# Tuning a minibinder against futalosine hydrolase

The starting design was a helical minibinder of 70 residues, with its first two helices laid against futalosine hydrolase from Pedobacter.

Target sequence: MKLLIVAATAPEINLLIQHFDLPDADFIETADFDVLITGVGMTATAFALGRYLNQSYDLVLNLGIAGSFDFSLPLGGLVNIVSDTFSELGAEDHDRFLPIETLGFGKSSYHSTGGPVTAILDELPRVKGITVNKVHGNADSIRQAVTSFQPVAESMEGAAVFYAAAQLQIPAIQVRSISNYVEPRNRERWQIGPAIASLNLWAIRFLTNA

Starting design: QRELSPRQARRLIQLLKQAIAELVKQGYSDEQIMQVIRNFGRYMPDAVPDPEEFMEEMKELKREAQRQQQ

Computed backbone of the complex, before any changes:
Amino acid sequence: MKLLIVAATAPEINLLIQHFDLPDADFIETADFDVLITGVGMTATAFALGRYLNQSYDLVLNLGIAGSFDFSLPLGGLVNIVSDTFSELGAEDHDRFLPIETLGFGKSSYHSTGGPVTAILDELPRVKGITVNKVHGNADSIRQAVTSFQPVAESMEGAAVFYAAAQLQIPAIQVRSISNYVEPRNRERWQIGPAIASLNLWAIRFLTNA
Amino acid sequence: QRELSPRQARRLIQLLKQAIAELVKQGYSDEQIMQVIRNFGRYMPDAVPDPEEFMEEMKELKREAQRQQQ
Repeated sequence: MKLLIVAATAPEINLLIQHFDLPDADFIETADFDVLITGVGMTATAFALGRYLNQSYDLVLNLGIAGSFDFSLPLGGLVNIVSDTFSELGAEDHDRFLPIETLGFGKSSYHSTGGPVTAILDELPRVKGITVNKVHGNADSIRQAVTSFQPVAESMEGAAVFYAAAQLQIPAIQVRSISNYVEPRNRERWQIGPAIASLNLWAIRFLTNA
Repeated sequence: QRELSPRQARRLIQLLKQAIAELVKQGYSDEQIMQVIRNFGRYMPDAVPDPEEFMEEMKELKREAQRQQQ
């Protein structure tokens, strides 16, 4: 099995890089898995995957942090994002959002298409995500997103990873740690460090048992 | 699916302690650090059989890291 690990930034997988003594590069090959650092956002992610993802991979593992619309999920907690939607892909029609499917120009929702069924992955709550270019911080826009998509998690890359994997029919999973709640107030930066630590410890355990 | 060997579990515990030391240097609170320990113990229960002992060790790691910064 050849695994591709996908993260937006090296800091999000810093302990993984350190543990496996990985070089400072955006694309890293090893005997057991490869690593791709894509850059932040769905555009950078889709472009990087277009260059590096190919049929030699049996599984894609997307790692990163996420915001949560669900305040019952603890900060630093991990989620298995089993579906992800390009929530901005479509058109406005007055107070309505018409997804790209309604316009007839494609799909906006993509699903995790499997991967190894392991106790390590099964321990994580399975949730819905949205992928955005502008993270939510306004009460009205948050309410609209909740009404339209009923999301749990928000990231800037997740749906692009599922999209790219789907084009090549490669299984993909997405695991993210909750760095913040999605709310009108400014984020507190202290949440990012603990979330990254939790994510990396889980990821190292997953890779050691794969 | 294999369970972690005792050696693998010890390596992950050392990595956890290293992560905690770095979080202390960055100024994170005890509550934020305890959440990392709880998440680690939740996902790796064999590696953290006594969460209360780990929480007390976390407080010692914090004191130790603060002394090194002075």

All structures and outcomes here were predicted computationally, and none has been tested by experiment.

The binder sat mainly along the target helix running from I192 to F206. Binder L23, Y28 and V36 gathered around target G193 and P194, binder L16 and F40 met target L201, and binder L12, L15 and M44 covered target I204 and R205. To one side, binder N39 and Y43 reached the target's G76 to L78 strand.

Each design below was built on the best one so far, called the template, and compared with it.

## Design 1: L15->F, Y28->L and R42->Q

Binder L15 rested against target H19 and I204, while R42 had no regular partner. Binder Y28 lay over target G193 and P194 and hydrogen-bonded to the G193 backbone. Together, the changes were predicted to reduce affinity.

The variant could not be placed reliably on the target. Leucine lacks tyrosine's hydroxyl, so a lost hydrogen bond may have contributed, though no single change can be blamed.

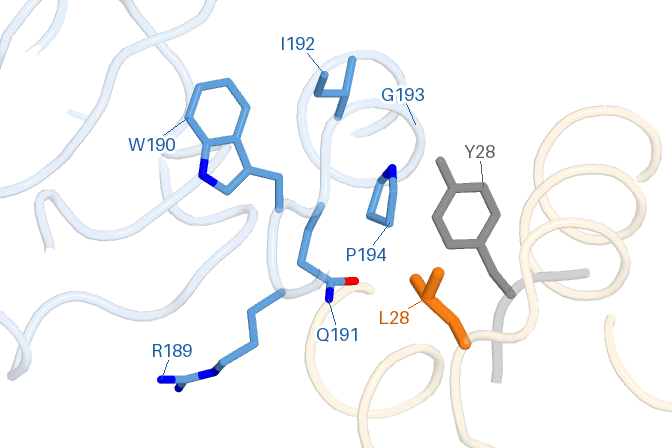
Y28->L near target G193 and P194, with the old side chain in gray, the new one in orange and target residues in blue. Only one of the repeated predictions is pictured each time, with dashes for its possible hydrogen bonds; the discussion ignores those that don't recur across predictions.

## Design 2: L23->F, Y28->M and Q35->A

Binder L23 and Y28 shared the target's G193 and P194, and binder Q35 grazed target P74 and L75. Against the template, the predicted outcome was a loss of binding strength.

No dependable binding arrangement emerged. Glycine and proline offer a compact surface, and reshaping two side chains that fitted around it could have spoiled the match.

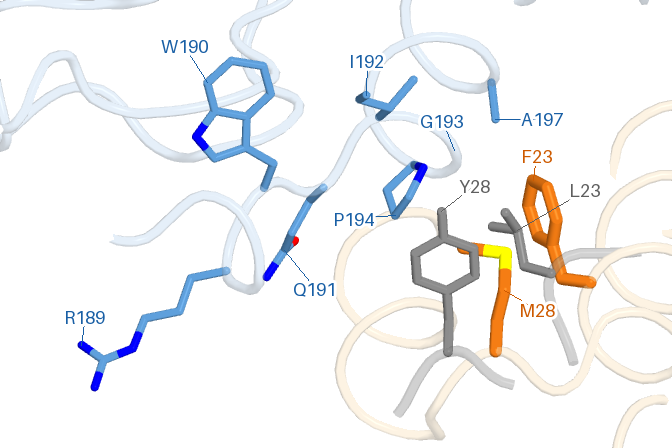
Y28->M and L23->F beside target G193, P194 and A197.

## Design 3: L15->V, V36->K and M44->W

All three positions were at the interface: L15 on target H19 and I204, V36 on target P194, and M44 on target R205. With these changes, binding was expected to decrease.

The binder's position became uncertain. Valine's shorter reach, a charged lysine facing proline and tryptophan's bulk were all plausible causes.

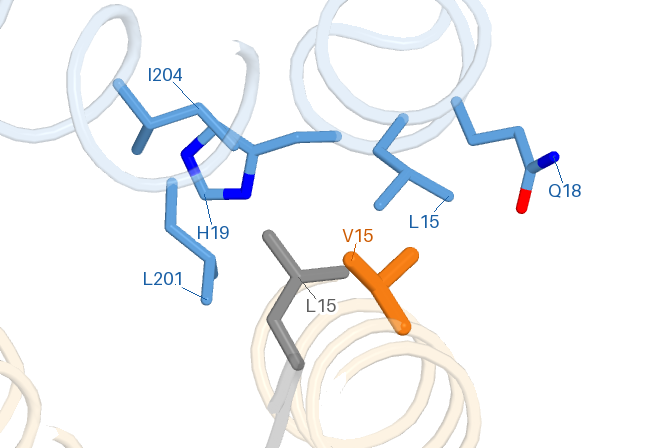
Binder L15->V among target L15, Q18, H19, L201 and I204.

## Design 4: L4->N, Y28->F and N39->T

Binder L4 brushed target R205, T208 and N209. Binder Y28 and N39 hydrogen-bonded to the target backbone at G193 and G76, respectively. The modelled interface bound worse than the template's.

There was no trustworthy placement to inspect. Phenylalanine keeps the ring but drops the hydroxyl, and threonine reaches less far than asparagine, so both bonds may have been lost.

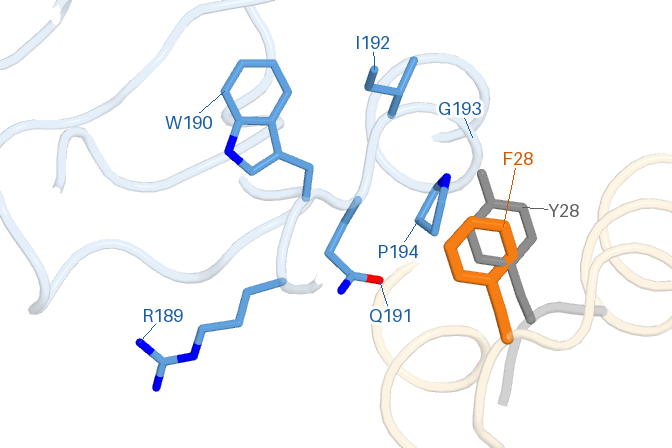
Y28->F next to the target stretch from R189 to P194.

## Design 5: R2->Y and F40->R

Binder R2 only skimmed target T208 and N209, whereas binder F40 pressed against target L201. The calculation suggested poorer binding for this pair.

The complex had no well-defined arrangement. Putting a charged arginine against a leucine seemed the likelier problem, although neither change was tried alone.

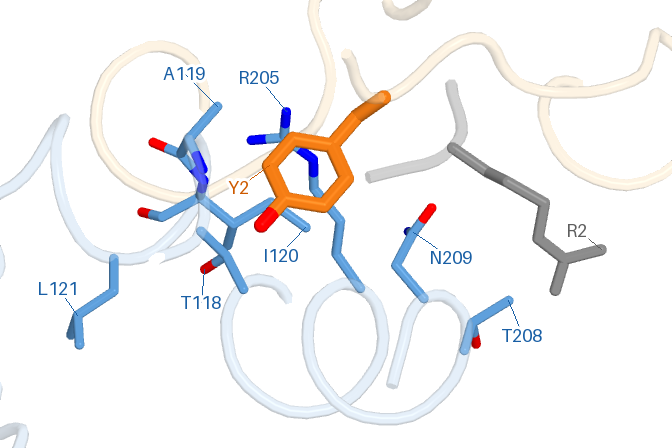
R2->Y near target R205, T208 and N209, with the variant laid onto the template's pose.

## Design 6: L23->W, Y43->F and M44->K

Binder L23 touched target G193 and P194, and binder M44 touched target R205. Binder Y43 sat against target L78, E123 and L124, with a backbone hydrogen bond to R205. The combination was predicted to lower affinity.

Again the binder found no convincing position. Tryptophan may have crowded its site, or lysine may have been repelled by target R205. The starting design remained the template.

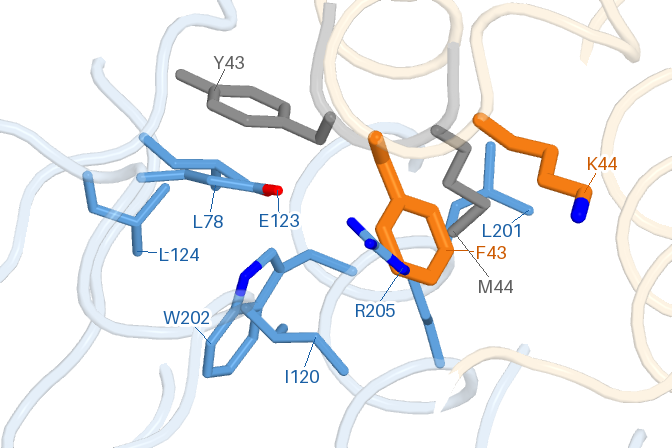
Y43->F and M44->K near target L78, E123, L124 and R205, with the variant overlaid on the template's pose.

## Design 7: L4->T

L4, in the binder's opening loop, made only glancing contact with target R205, T208 and N209. The predicted result of placing threonine there was a gain in binding, and this design became the template.

T4 had no lasting contact with the target, and binder L12 lost its packing against target I204. The contacts did not explain the improvement.

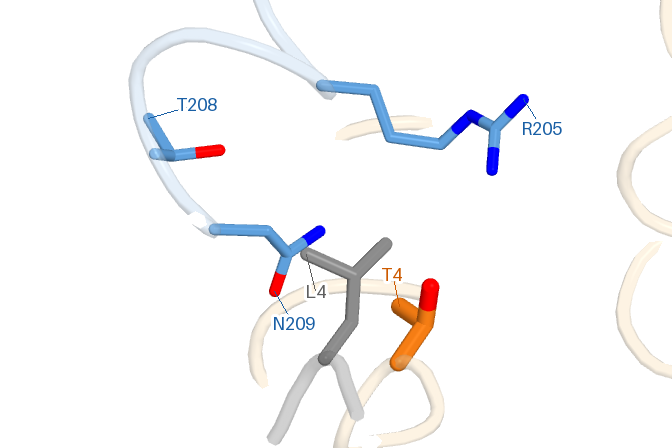
L4->T beside target R205, T208 and N209.

## Design 8: Y43->F

This change removed the hydroxyl from binder Y43, which lay against target L78, E123 and L124. Binding was expected to stay about level, so the template kept its tyrosine.

F43 touched target E123, W202 and R205 and made a backbone hydrogen bond to R205. Binder L12 traded target R205 for I204. The gains and losses may have roughly cancelled.

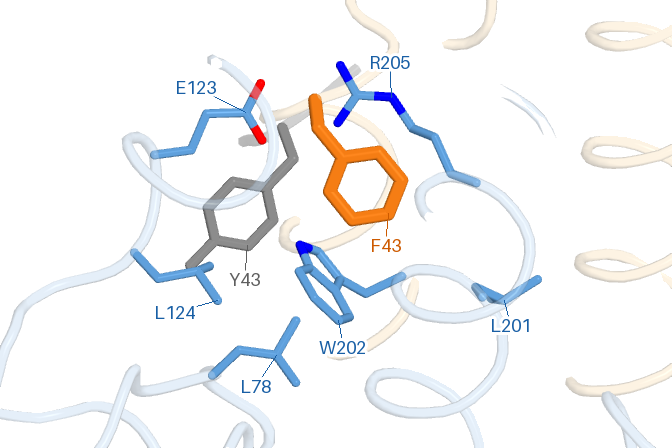
Y43->F among target L78, E123, L124, W202 and R205.

## Design 9: Q1->M and N39->I

In the template, binder Q1 touched target A119, and binder N39 hydrogen-bonded to the backbone of target L75 and G76. The altered interface was predicted to bind better, and both changes were carried forward.

I39 nestled against target P74, G76 and G77, while M1 had no consistent partner. The hydrogen bond between binder Q18 and target Q18 disappeared. Nonpolar packing at position 39 may have been worth more than hydrogen bonds that water could also supply, but M1's share could not be separated out.

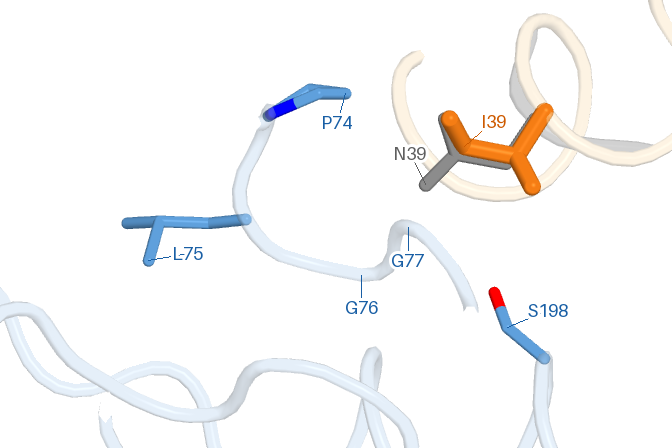
N39->I beside target P74, L75, G76 and G77.

## Design 10: Q18->Y

By now, binder Q18 in the first helix had no stable contact with the target. Modelling tyrosine there suggested better binding, making this the new template.

Y18 lay against target L15 and Q18 and hydrogen-bonded to the latter. Binder L16 regained target L201, while binder V36 lost target A197. Tyrosine probably helped by spanning the gap with both a broad packing surface and a polar tip.

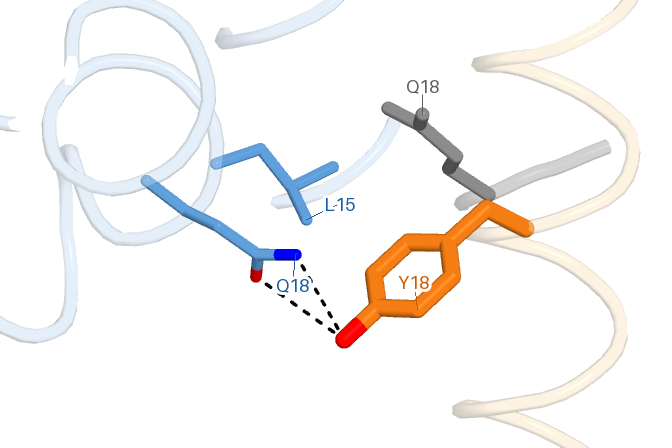
Binder Q18->Y facing target L15 and Q18.

## Design 11: R11->K

Binder R11, also in the first helix, had no persistent partner on the target. Replacing it with lysine was predicted to be about neutral for affinity, and the change was not kept.

K11 stayed free of the target too. Exchanging one positive side chain for another apparently mattered little in this setting.

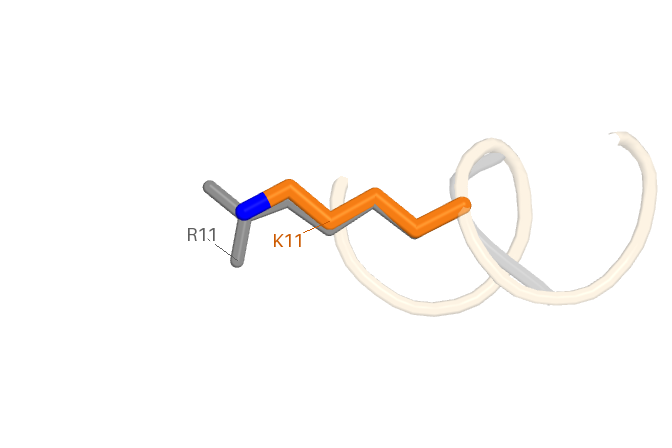
R11->K, with no target residue close enough to be drawn.

## Design 12: T4->L, R11->K and K62->L

Binder T4 now lightly brushed target R205 and N209. Neither R11 nor K62, in the binder's third helix, held on to the target. The predicted outcome was a large gain in binding, and all three changes entered the template.

L4 settled against target R205 and T208, and K11 reached target H19, while L62 stayed out of the interface. The opening loop engaged as well: binder R2 touched target N209, and binder R2 and E3 made backbone hydrogen bonds to target R205 and N209, respectively. In exchange, binder Q8 lost its hydrogen bond to target T208, and binder I39 left target G76.

The better-anchored loop was a plausible reason, but no one change earned the credit. R11->K alone had been neutral, and removing L4 had helped earlier, so their value seemed to depend on the surrounding sequence.

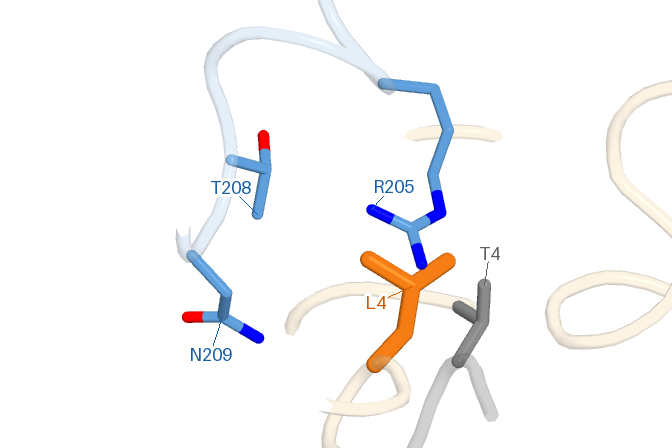
T4->L beside target R205, T208 and N209.

## Design 13: Y43->F

The tyrosine swap was repeated on the updated template, where binder Y43 touched target E123 and L124. Binding was expected to fall, and Y43 stayed.

F43 moved against target L78, I120, L201, W202 and R205. Binder L15 picked up target L201, and binder I39 regained target G76. However, binder R2 and E3 lost their recently formed contacts. The more hydrophobic ring may have shifted the binder at the loop's expense, which would fit the neutral result in design 8, before those contacts existed.

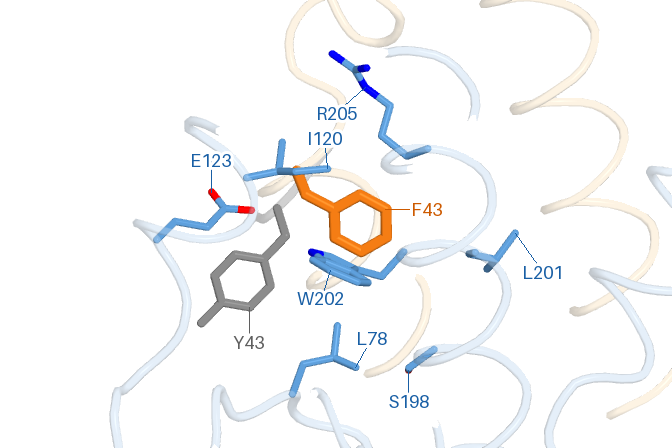
Y43->F among target L78, I120, L201, W202 and R205.

## Design 14: Q26->E, I39->N and M44->Y

Binder Q26 grazed target G193, binder I39 covered target G77 and L78, and binder M44 fitted against target L201, W202 and R205. The resulting interface bound worse in the prediction, so the template stood.

E26 still only grazed target G193. N39 hydrogen-bonded to target S198, and Y44 touched target L201 and R205 and bonded to their backbone. The first helix gained contacts with target L15 and H19, but binder R2 and E3 let go of target N209, and binder L4 left target R205. Losses at the loop and the target strand may have outweighed the new bonds.

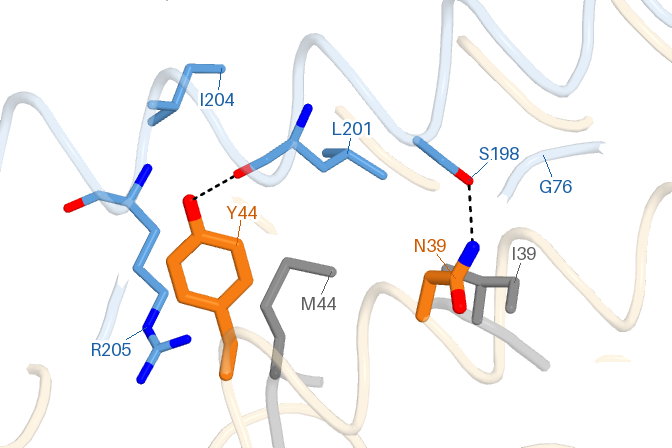
M44->Y and I39->N near target S198, L201 and R205, with the old binder laid onto the new pose.

## Design 15: M44->Y

Here the only change was at binder M44, which sat against target L201, W202 and R205. The calculation suggested far poorer binding, and methionine was retained.

The variant had no reliable placement. A rigid ring probably fitted this spot less readily than flexible methionine. Tyrosine had found room in design 14, but alongside other changes and a rearranged interface.

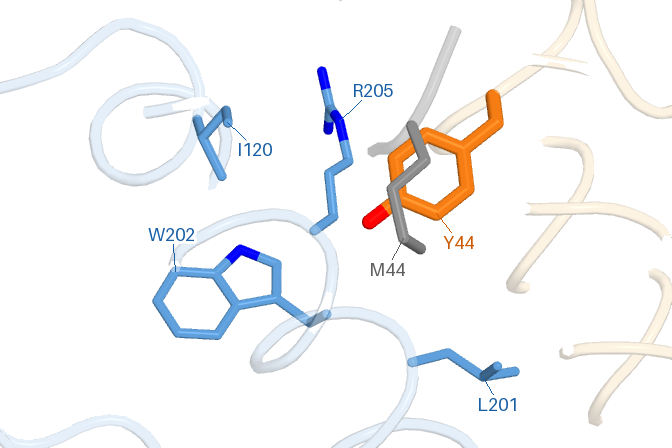
M44->Y near target I120, L201, W202 and R205.

## The final design

Design 12 was the best overall and was predicted to bind far better than the start. It carried Q1->M, R11->K, Q18->Y, N39->I and K62->L, with position 4 back at leucine.

Final sequence: MRELSPRQARKLIQLLKYAIAELVKQGYSDEQIMQVIRIFGRYMPDAVPDPEEFMEEMKELLREAQRQQQ

Its interface was modelled with confidence. Binder M1 now lay against target T118, I120, F206 and A210, and binder D46 formed a salt bridge with target R205. Binder Y18 kept its packing, though not its hydrogen bond.

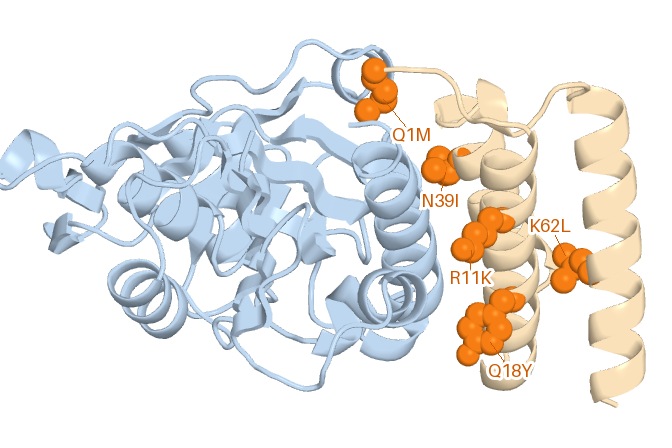
The final complex, with the target in pale blue, the binder in pale orange and side chains that differ from the start as orange spheres.

## What this target wants from a binder

The predictions favored nonpolar cover along the target helix: binder L23 and V36 at target P194, and binder L12, L15, L16, F40 and M44 from target L201 to R205. Binder Y28 added a hydrogen bond to target G193. At the edges, they favored tyrosine at binder positions 18 and 43 and, less certainly, isoleucine at 39. They also favored an opening loop held against target R205, T208 and N209 by backbone hydrogen bonds and binder L4.

The clearest changes to avoid were tyrosine at binder position 44 and, once the loop was anchored, phenylalanine at 43. Positive charges at 36, 40 or 44, aromatic rings at 23, and replacements for binder L15 or Y28 were also disfavored, though only ever tried alongside other changes.